The binder covers a largely helical surface of a DUF1488 family protein from Pigmentiphaga litoralis, where aromatic and aliphatic side chains lie among glutamates and lysines. The binder is a nanobody (VHH), with three variable loops (CDRs) on a conserved framework. All structures and effects on binding described here are computed predictions, not laboratory measurements.

Target sequence: MTFDVTARPDAEGVSFRMHFPDGPGDARVTALVLKEYFGASGSPDTLLEAYRANFRAIHAVAQQKALRGGQAGVTVETGDLKEWEIKGAAGVD

Starting design: QVQLQESGGGLVQPGGSLRLSCAASGTTDLSRFLGWYRQAPGKERELVASIRFNDNTDYAESVEGRFTISRDNVKNTLYLQMNSLKPEDTAMYYCRDLSSDSWGQGTQVTVSS

Folding the sequences together gives this model.
Amino acid sequence: MTFDVTARPDAEGVSFRMHFPDGPGDARVTALVLKEYFGASGSPDTLLEAYRANFRAIHAVAQQKALRGGQAGVTVETGDLKEWEIKGAAGVD
Amino acid sequence: QVQLQESGGGLVQPGGSLRLSCAASGTTDLSRFLGWYRQAPGKERELVASIRFNDNTDYAESVEGRFTISRDNVKNTLYLQMNSLKPEDTAMYYCRDLSSDSWGQGTQVTVSS
Repeated sequence: MTFDVTARPDAEGVSFRMHFPDGPGDARVTALVLKEYFGASGSPDTLLEAYRANFRAIHAVAQQKALRGGQAGVTVETGDLKEWEIKGAAGVD
Repeated sequence: QVQLQESGGGLVQPGGSLRLSCAASGTTDLSRFLGWYRQAPGKERELVASIRFNDNTDYAESVEGRFTISRDNVKNTLYLQMNSLKPEDTAMYYCRDLSSDSWGQGTQVTVSS
């Protein structure tokens, strides 16, 4: 399965599909996350490159957020990355 | 997958200094999202310091001004310089690559008079 084929960049971030506990679903990561945490320079191509290089972390954060909120269709924002750092990724499952 | 191994821990007196190292292998490029954590006996693991792609850093309040996170991309190594050590800094210290969610095995730091 090739997760990268679903990813689509725009000026505001990258939209993608991933696996959630309830099955496949939509997710998004903001441009600010990609720039601040993953080194994107801001154009859609660099946002997509940063997503592709870091998708495992982004998916893990999205899954943590979805579990906390009980929903799929999440947007990964800088606050979610801060929580990911602080909690030490105790979500080991 | 990134494999991580910490070193540099030990016993030191209050006010002393230690430099922790975390060696990464597997690929030639470290993730740009790295951190040091610590866990004292009976406590939860806590973030000590993190470093991001553009070398922006963040620190726990309890260590700010005393600890410095840095990395050497040529040596593929993450560092934590720990100055003005206090007994409450006693803990097992772990490095983490936050992009892969990979952890090292830890190195013990003990600050005791």

Numbering is sequential along each chain and follows no antibody scheme. Each round changes the running best, initially the starting design.

## Round 1: F33→R/F53→S

Binder F33, in CDR1, rests against target Y37, F38, L81 and E85, while F53, in CDR2, covers target F38 and G39. Replacing both is predicted to diminish binding sharply. No reliable pose emerges, probably because charged and small polar side chains substitute poorly for rings on this mostly nonpolar patch.

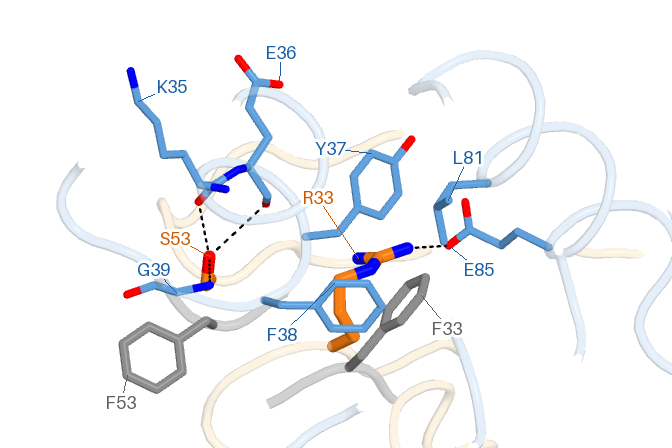
F33→R/F53→S near target Y37, F38 and L81, with old side chains gray, new ones orange and target residues blue. Dashes in these pictures mark polar contacts in a single prediction; the description keeps to bonds found in a majority of the models.

## Round 2: S99→R/D101→T

In CDR3, S99 hydrogen-bonds to target N54 and, backbone to backbone, to A57, and binder D101 lies against target W84. The variant scores below the running best. The binder shifts, leaving R99 grazing target N54 and T101 without a steady partner. Arginine may be too long to preserve serine's close-range bonds, though either change could be responsible.

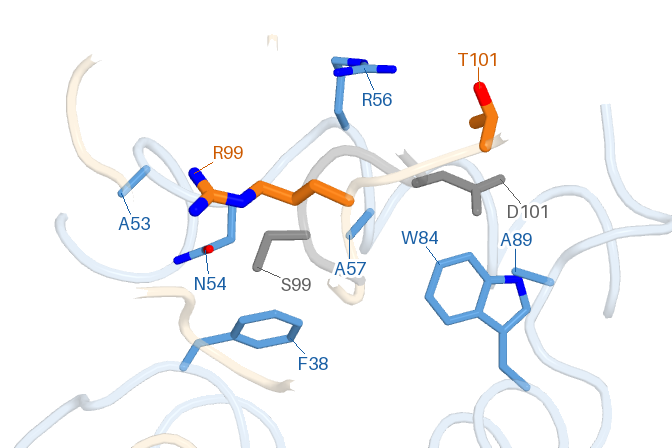
S99→R/D101→T with target N54, A57 and W84.

## Round 3: R52→M/D58→P

CDR2 supplies two salt bridges, from R52 to target E85 and from D58 to target K82, although each also sits near a like charge. R52 additionally leans on target Y37. With both replaced, the design underperforms in silico and cannot be placed with confidence. Lost charge pairing or backbone strain from proline could explain this.

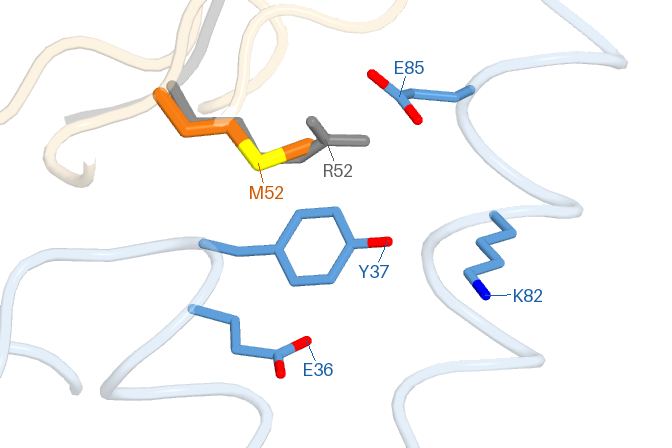
R52→M with target Y37, K82 and E85.

## Round 4: R52→E/L98→N

Binder R52 contacts target Y37 and E85. L98, in CDR3, lies against target W84 and E85, and its backbone hydrogen-bonds to W84. The modelled interface deteriorates severely, with no dependable pose. Glutamate plausibly repels target E85, while asparagine gives up leucine's nonpolar surface.

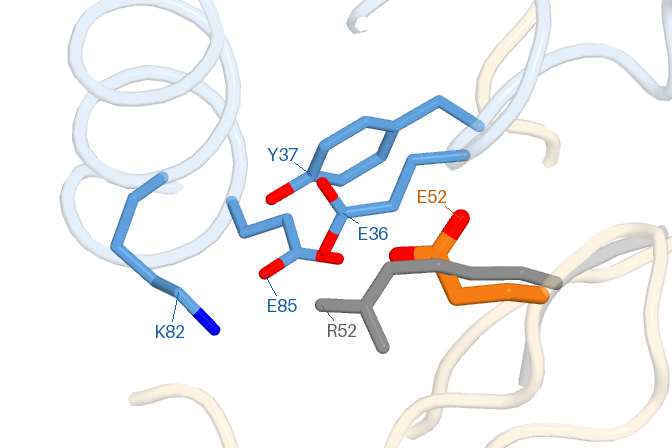
R52→E, overlaid on the earlier pose, near target E36, K82 and E85.

## Round 5: F33→W

The phenyl ring of binder F33 sits among target Y37, F38, L81 and E85. Tryptophan here is predicted to boost binding greatly, and the variant becomes the running best. W33 retains those contacts, reaches target W84 and hydrogen-bonds to E85. Its larger ring probably fills the hydrophobic patch better, while its ring NH offers the glutamate a donor that phenylalanine lacks.

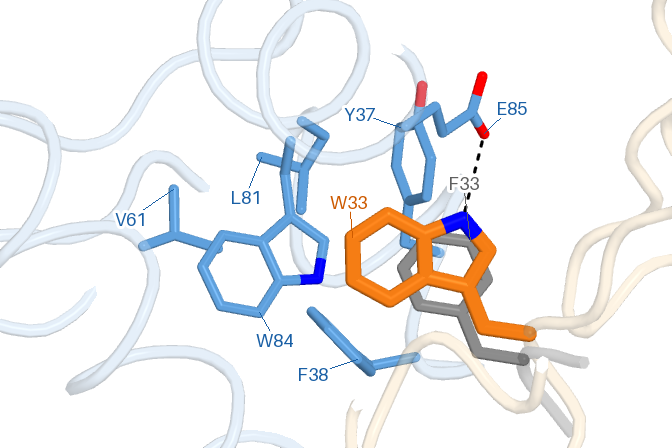
F33→W among target Y37, F38, L81, W84 and E85.

## Round 6: L98→F

Binder L98 touches target W84 and E85. Phenylalanine scores about level with it, so leucine stays. F98 keeps only the contact with target E85, while CDR2 gains contacts with target E36, which may offset the losses at W84.

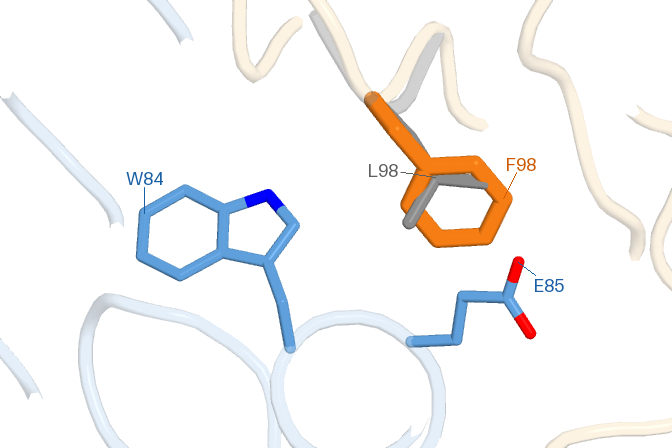
L98→F beside target W84 and E85.

## Round 7: D101→Y

Binder D101 rests on target W84. The tyrosine variant comes out behind in the prediction. Y101 still meets W84, but binder R96 loses its hydrogen bonds to the target backbone, and D58 its salt bridge to target K82. The bulky ring may disturb the fit by more than new CDR2 contacts with target E36 can repay.

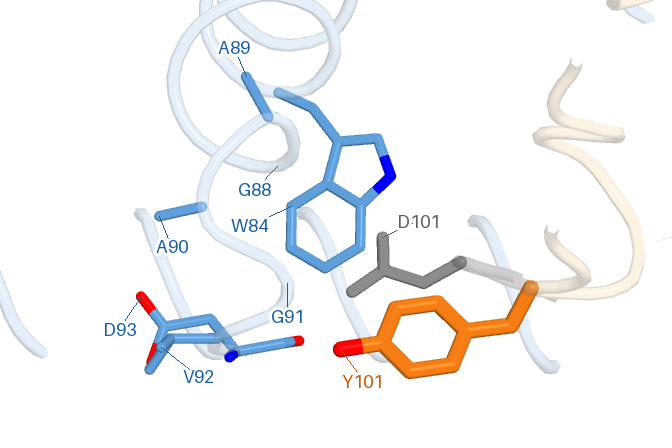
D101→Y near target W84, A89 and V92.

## Round 8: W33→A/F53→Q

Binder W33 spans the hydrophobic patch and bonds to target E85, and F53 covers target F38 and G39. This pair of changes scores far below the running best and yields no trustworthy pose. As in round 1, removing both rings probably strips away too much nonpolar packing.

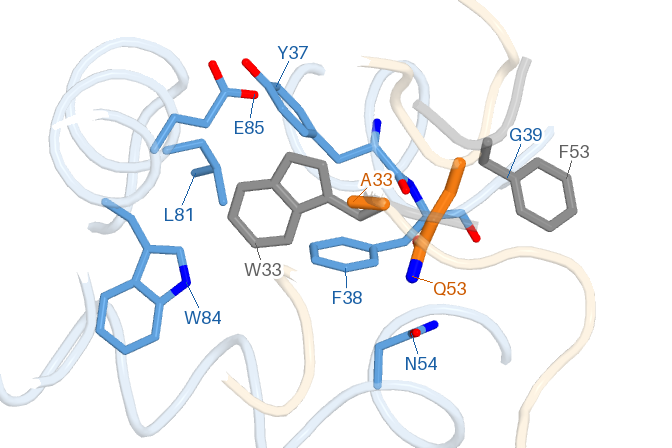
W33→A/F53→Q, overlaid on the earlier pose, with target Y37, F38 and W84.

## Round 9: W33→F/R52→Y

Binder W33 reaches target W84 and bonds to E85, while R52 both packs against and hydrogen-bonds to target Y37. The modelled interface deteriorates. F33 loses the W84 contact and the E85 bond, whereas Y52 stays against target Y37 and makes its own bond to E85. Given round 5, losing tryptophan is the likely cause, and tyrosine itself may be tolerated.

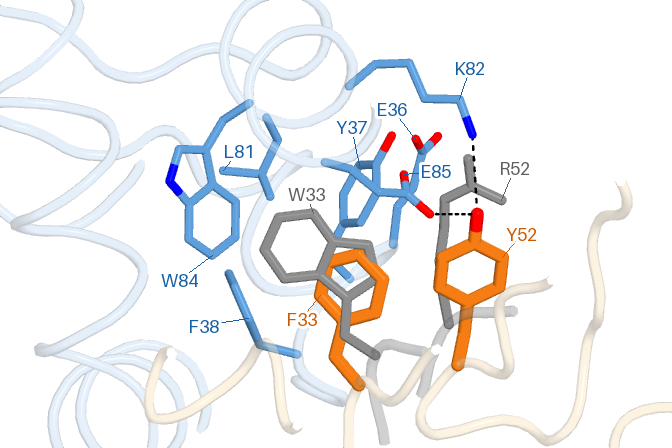
W33→F/R52→Y with target Y37, W84 and E85.

## Round 10: W33→L/L98→E

Binder W33 and L98 both contact target W84 and E85. Changing them together is predicted to diminish binding steeply, and the binder's position becomes uncertain. Leucine lacks tryptophan's breadth and donor group, and a glutamate beside target E85 is probably repelled.

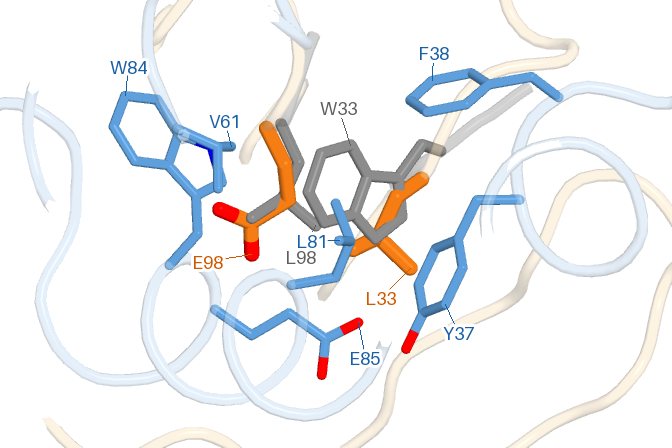
W33→L/L98→E, overlaid on the earlier pose, with target F38, W84 and E85.

## Round 11: S50→V

S50, in CDR2, hydrogen-bonds to target E85. Valine leaves predicted binding essentially unchanged and is not carried forward. V50 lies against the same glutamate, suggesting that packing can stand in for this hydrogen bond.

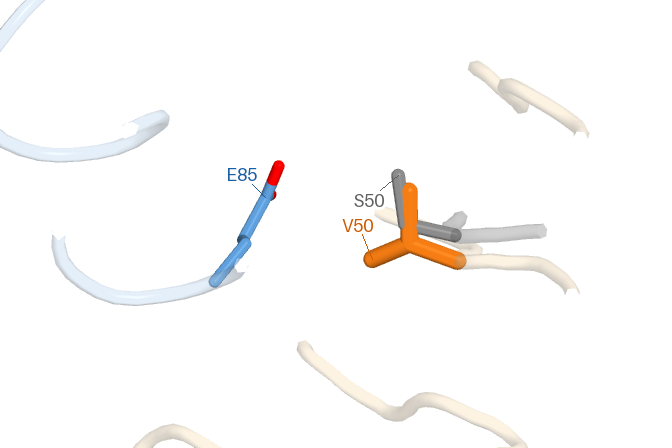
S50→V beside target E85.

## Round 12: N54→P/L98→I

Binder N54, in CDR2, bonds to the backbone of target K35, and L98 lies against target W84 and E85. The variant underperforms in silico. P54 only brushes target G39, and I98 keeps its backbone bond to target W84 but no longer packs there. Binder F53 also leaves target F38. Proline may distort CDR2, or isoleucine's branching may fit less well.

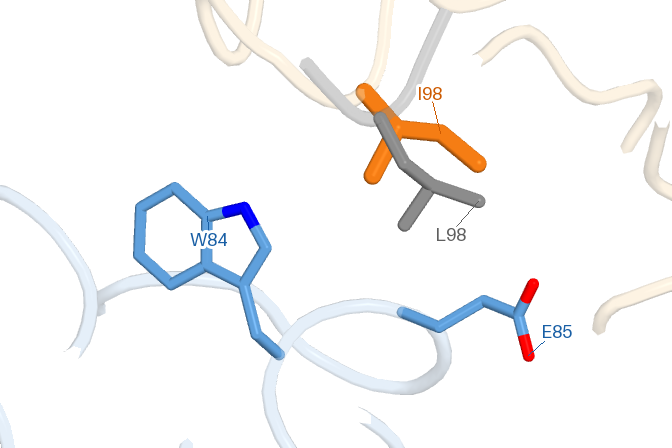
L98→I beside target W84 and E85.

## Round 13: R96→Y/D101→G

In CDR3, R96 hydrogen-bonds to the backbone of target W84 and E85, and D101 touches target W84. The variant comes out ahead in the prediction, so both changes join W33 in the running best. Y96 settles against target A89, and G101 has no steady contact.

The pose shifts, bringing binder framework residue Y37 onto target A90, and L47 onto target E85 and I86. Binder L98 releases target W84, and D58 loses its salt bridge. Broader nonpolar packing appears to outweigh these losses, but neither change can be credited alone.

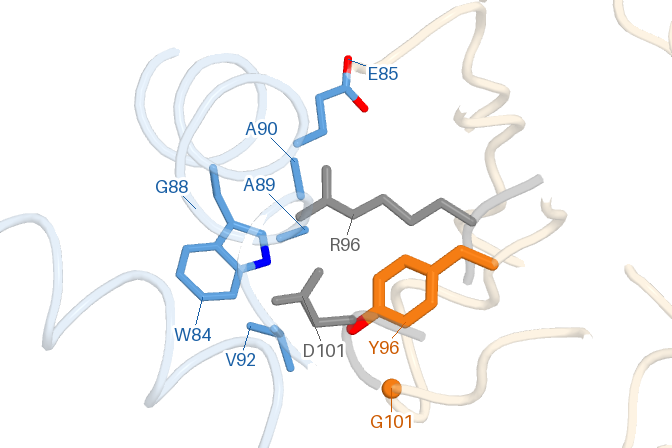
R96→Y/D101→G with target W84, E85, A89 and A90.

## Round 14: Y96→F/L98→V

Binder Y96 now touches target A89, and L98 touches target E85. The two conservative changes score far below the running best. F96 remains on A89, but V98 only skims target W84 and A89, and binder L47 loses target I86. Valine may be too short to reach E85, although a role for the tyrosine hydroxyl cannot be excluded.

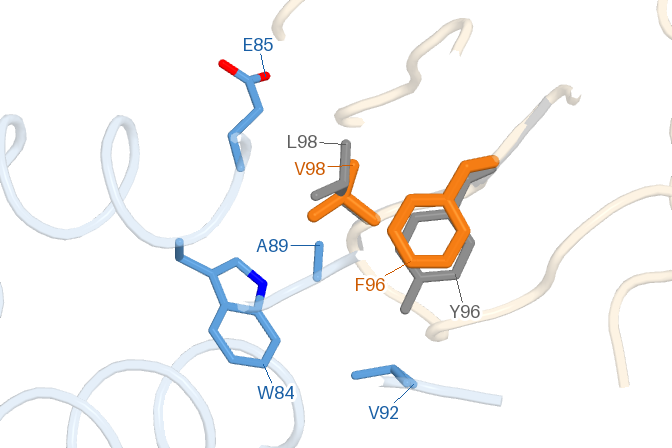
Y96→F/L98→V with target W84, E85 and A89.

## Round 15: R52→S/S99→Y

Binder R52 now forms a salt bridge with target E36 and holds target Y37 by packing and a hydrogen bond. S99 makes only glancing contact with target F38, N54 and A57. The variant falls far behind in the prediction, with no reliable placement. Serine probably cannot reach arginine's partners, and tyrosine may crowd CDR3.

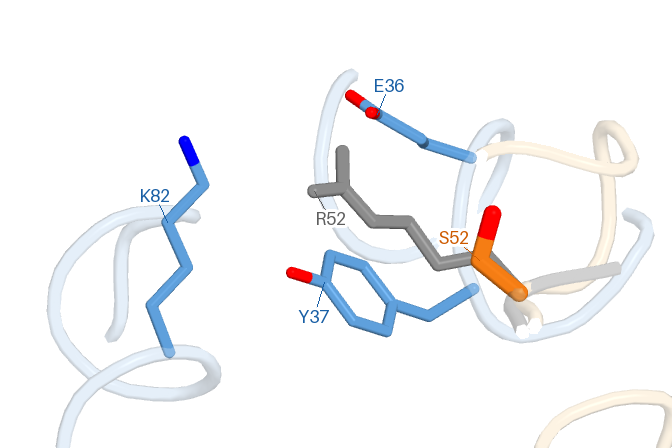
R52→S, overlaid on the earlier pose, with target E36, Y37 and K82.

## Round 16: W33→I/N54→F

Binder W33 occupies the hydrophobic patch, while binder N54 rests on target E36 and pairs with its backbone. The modelled interface deteriorates drastically, leaving no credible pose. Isoleucine probably cannot replace tryptophan's broad ring and hydrogen bond, but phenylalanine's share of the loss is unknown.

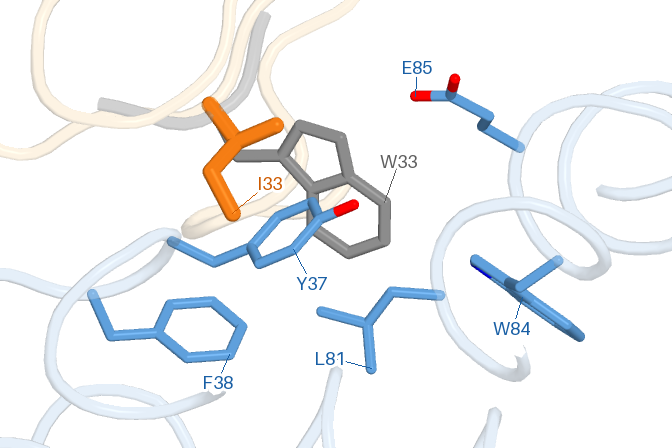
W33→I, overlaid on the earlier pose, among target Y37, F38, W84 and E85.

## Round 17: S50→A/D58→E

Binder S50 bonds to target E85, and D58 sits near that same negative charge. The variant underperforms by a wide margin in silico. A50 touches E85 without bonding, and E58 grazes target K82 and E85. Binder R52 gains a salt bridge to E85, while framework W103 loses its bond to the backbone of target V92. Because valine is tolerated at position 50 in round 11, repulsion from the longer acid is a candidate, but the contacts do not clearly explain so large a drop.

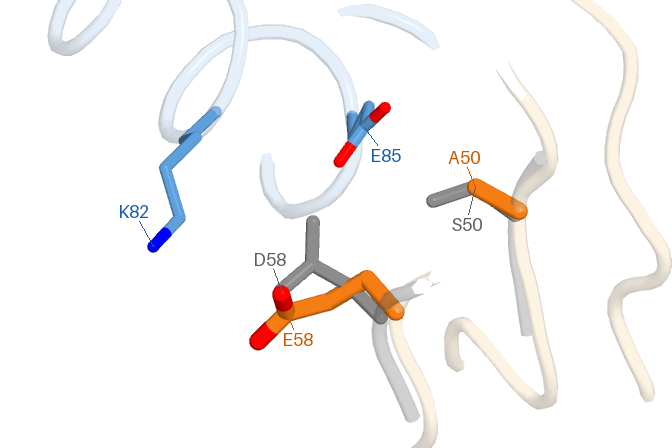
S50→A/D58→E with target K82 and E85.

## Round 18: S50→G/S99→G

Binder S50 hydrogen-bonds to target E85, whereas S99 only brushes target F38, N54 and A57. Two glycines are predicted to diminish binding heavily, and no pose is convincing. Beyond the lost bond, added backbone flexibility may leave the loops less well formed.

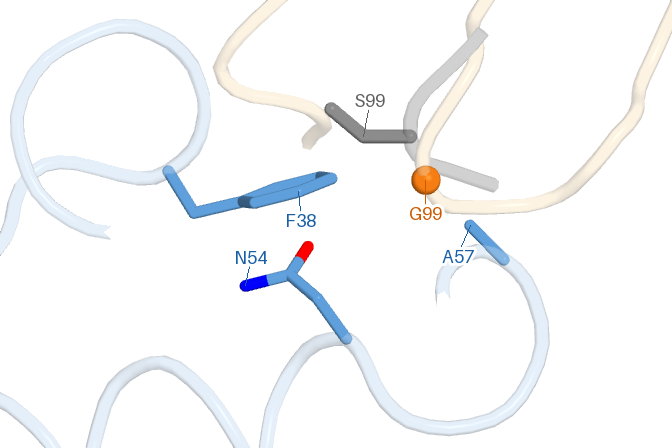
S99→G near target F38, N54 and A57.

## Round 19: L98→S

Binder L98 lies against target E85. Serine scores far below it. S98 makes only faint contact with target A57, while binder L47 loses target I86 and W103 its bond to target V92. This single change suggests that nonpolar bulk at position 98 also helps seat the framework.

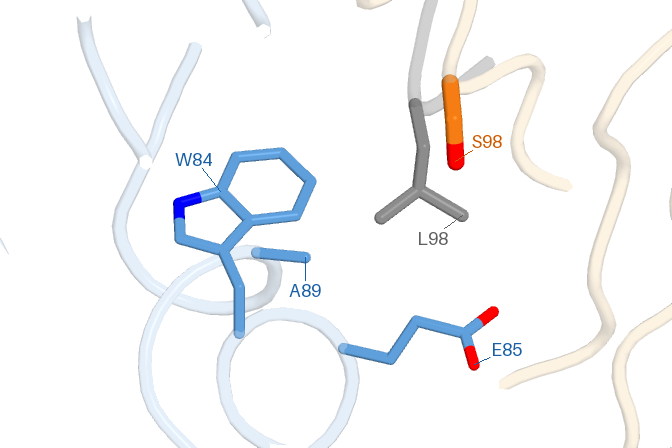
L98→S near target W84, E85 and A89.

## The resulting design

The overall best carries F33→W/R96→Y/D101→G. It far outperforms the starting design in silico, and its interface is predicted with confidence.

Final sequence: QVQLQESGGGLVQPGGSLRLSCAASGTTDLSRWLGWYRQAPGKERELVASIRFNDNTDYAESVEGRFTISRDNVKNTLYLQMNSLKPEDTAMYYCYDLSSGSWGQGTQVTVSS

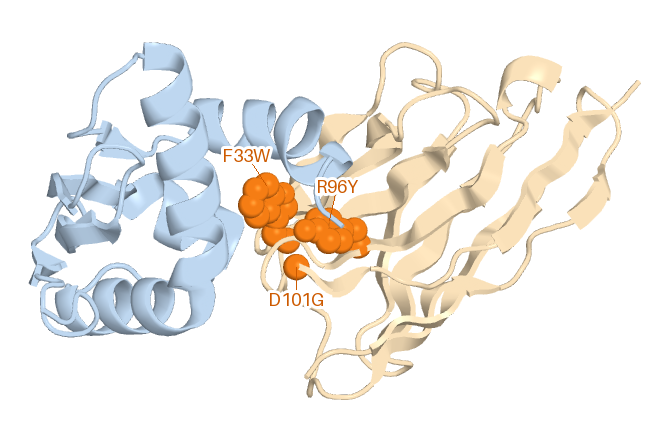
The final complex, with the target pale blue, the binder pale orange and side chains that differ from the start as orange spheres.

## What this target wants from a binder

The predictions most clearly favor tryptophan at binder position 33, where it covers target Y37, F38, L81 and W84 and hydrogen-bonds to E85. They also favor a sizeable hydrophobic residue at 98: leucine serves, and phenylalanine matches it in the earlier pose. Y96 and G101 are favored as a pair, in a pose that brings binder Y37 and L47 against target A90 and I86.

In CDR2, the favored design places R52, F53 and N54 along target residues E36 to G39, supplying a positive charge, an aromatic ring and backbone hydrogen bonds. Support for these three comes only from combined changes. Binder position 50 meets target E85 with serine or, in the earlier pose, valine.

The predictions disfavor serine at 98 and tyrosine at 101 as single changes. Combined changes also argue against non-aromatic residues at 33 and 53, new or longer acidic side chains near target E85, bulky residues at 99, proline in CDR2, and glycine at both 50 and 99.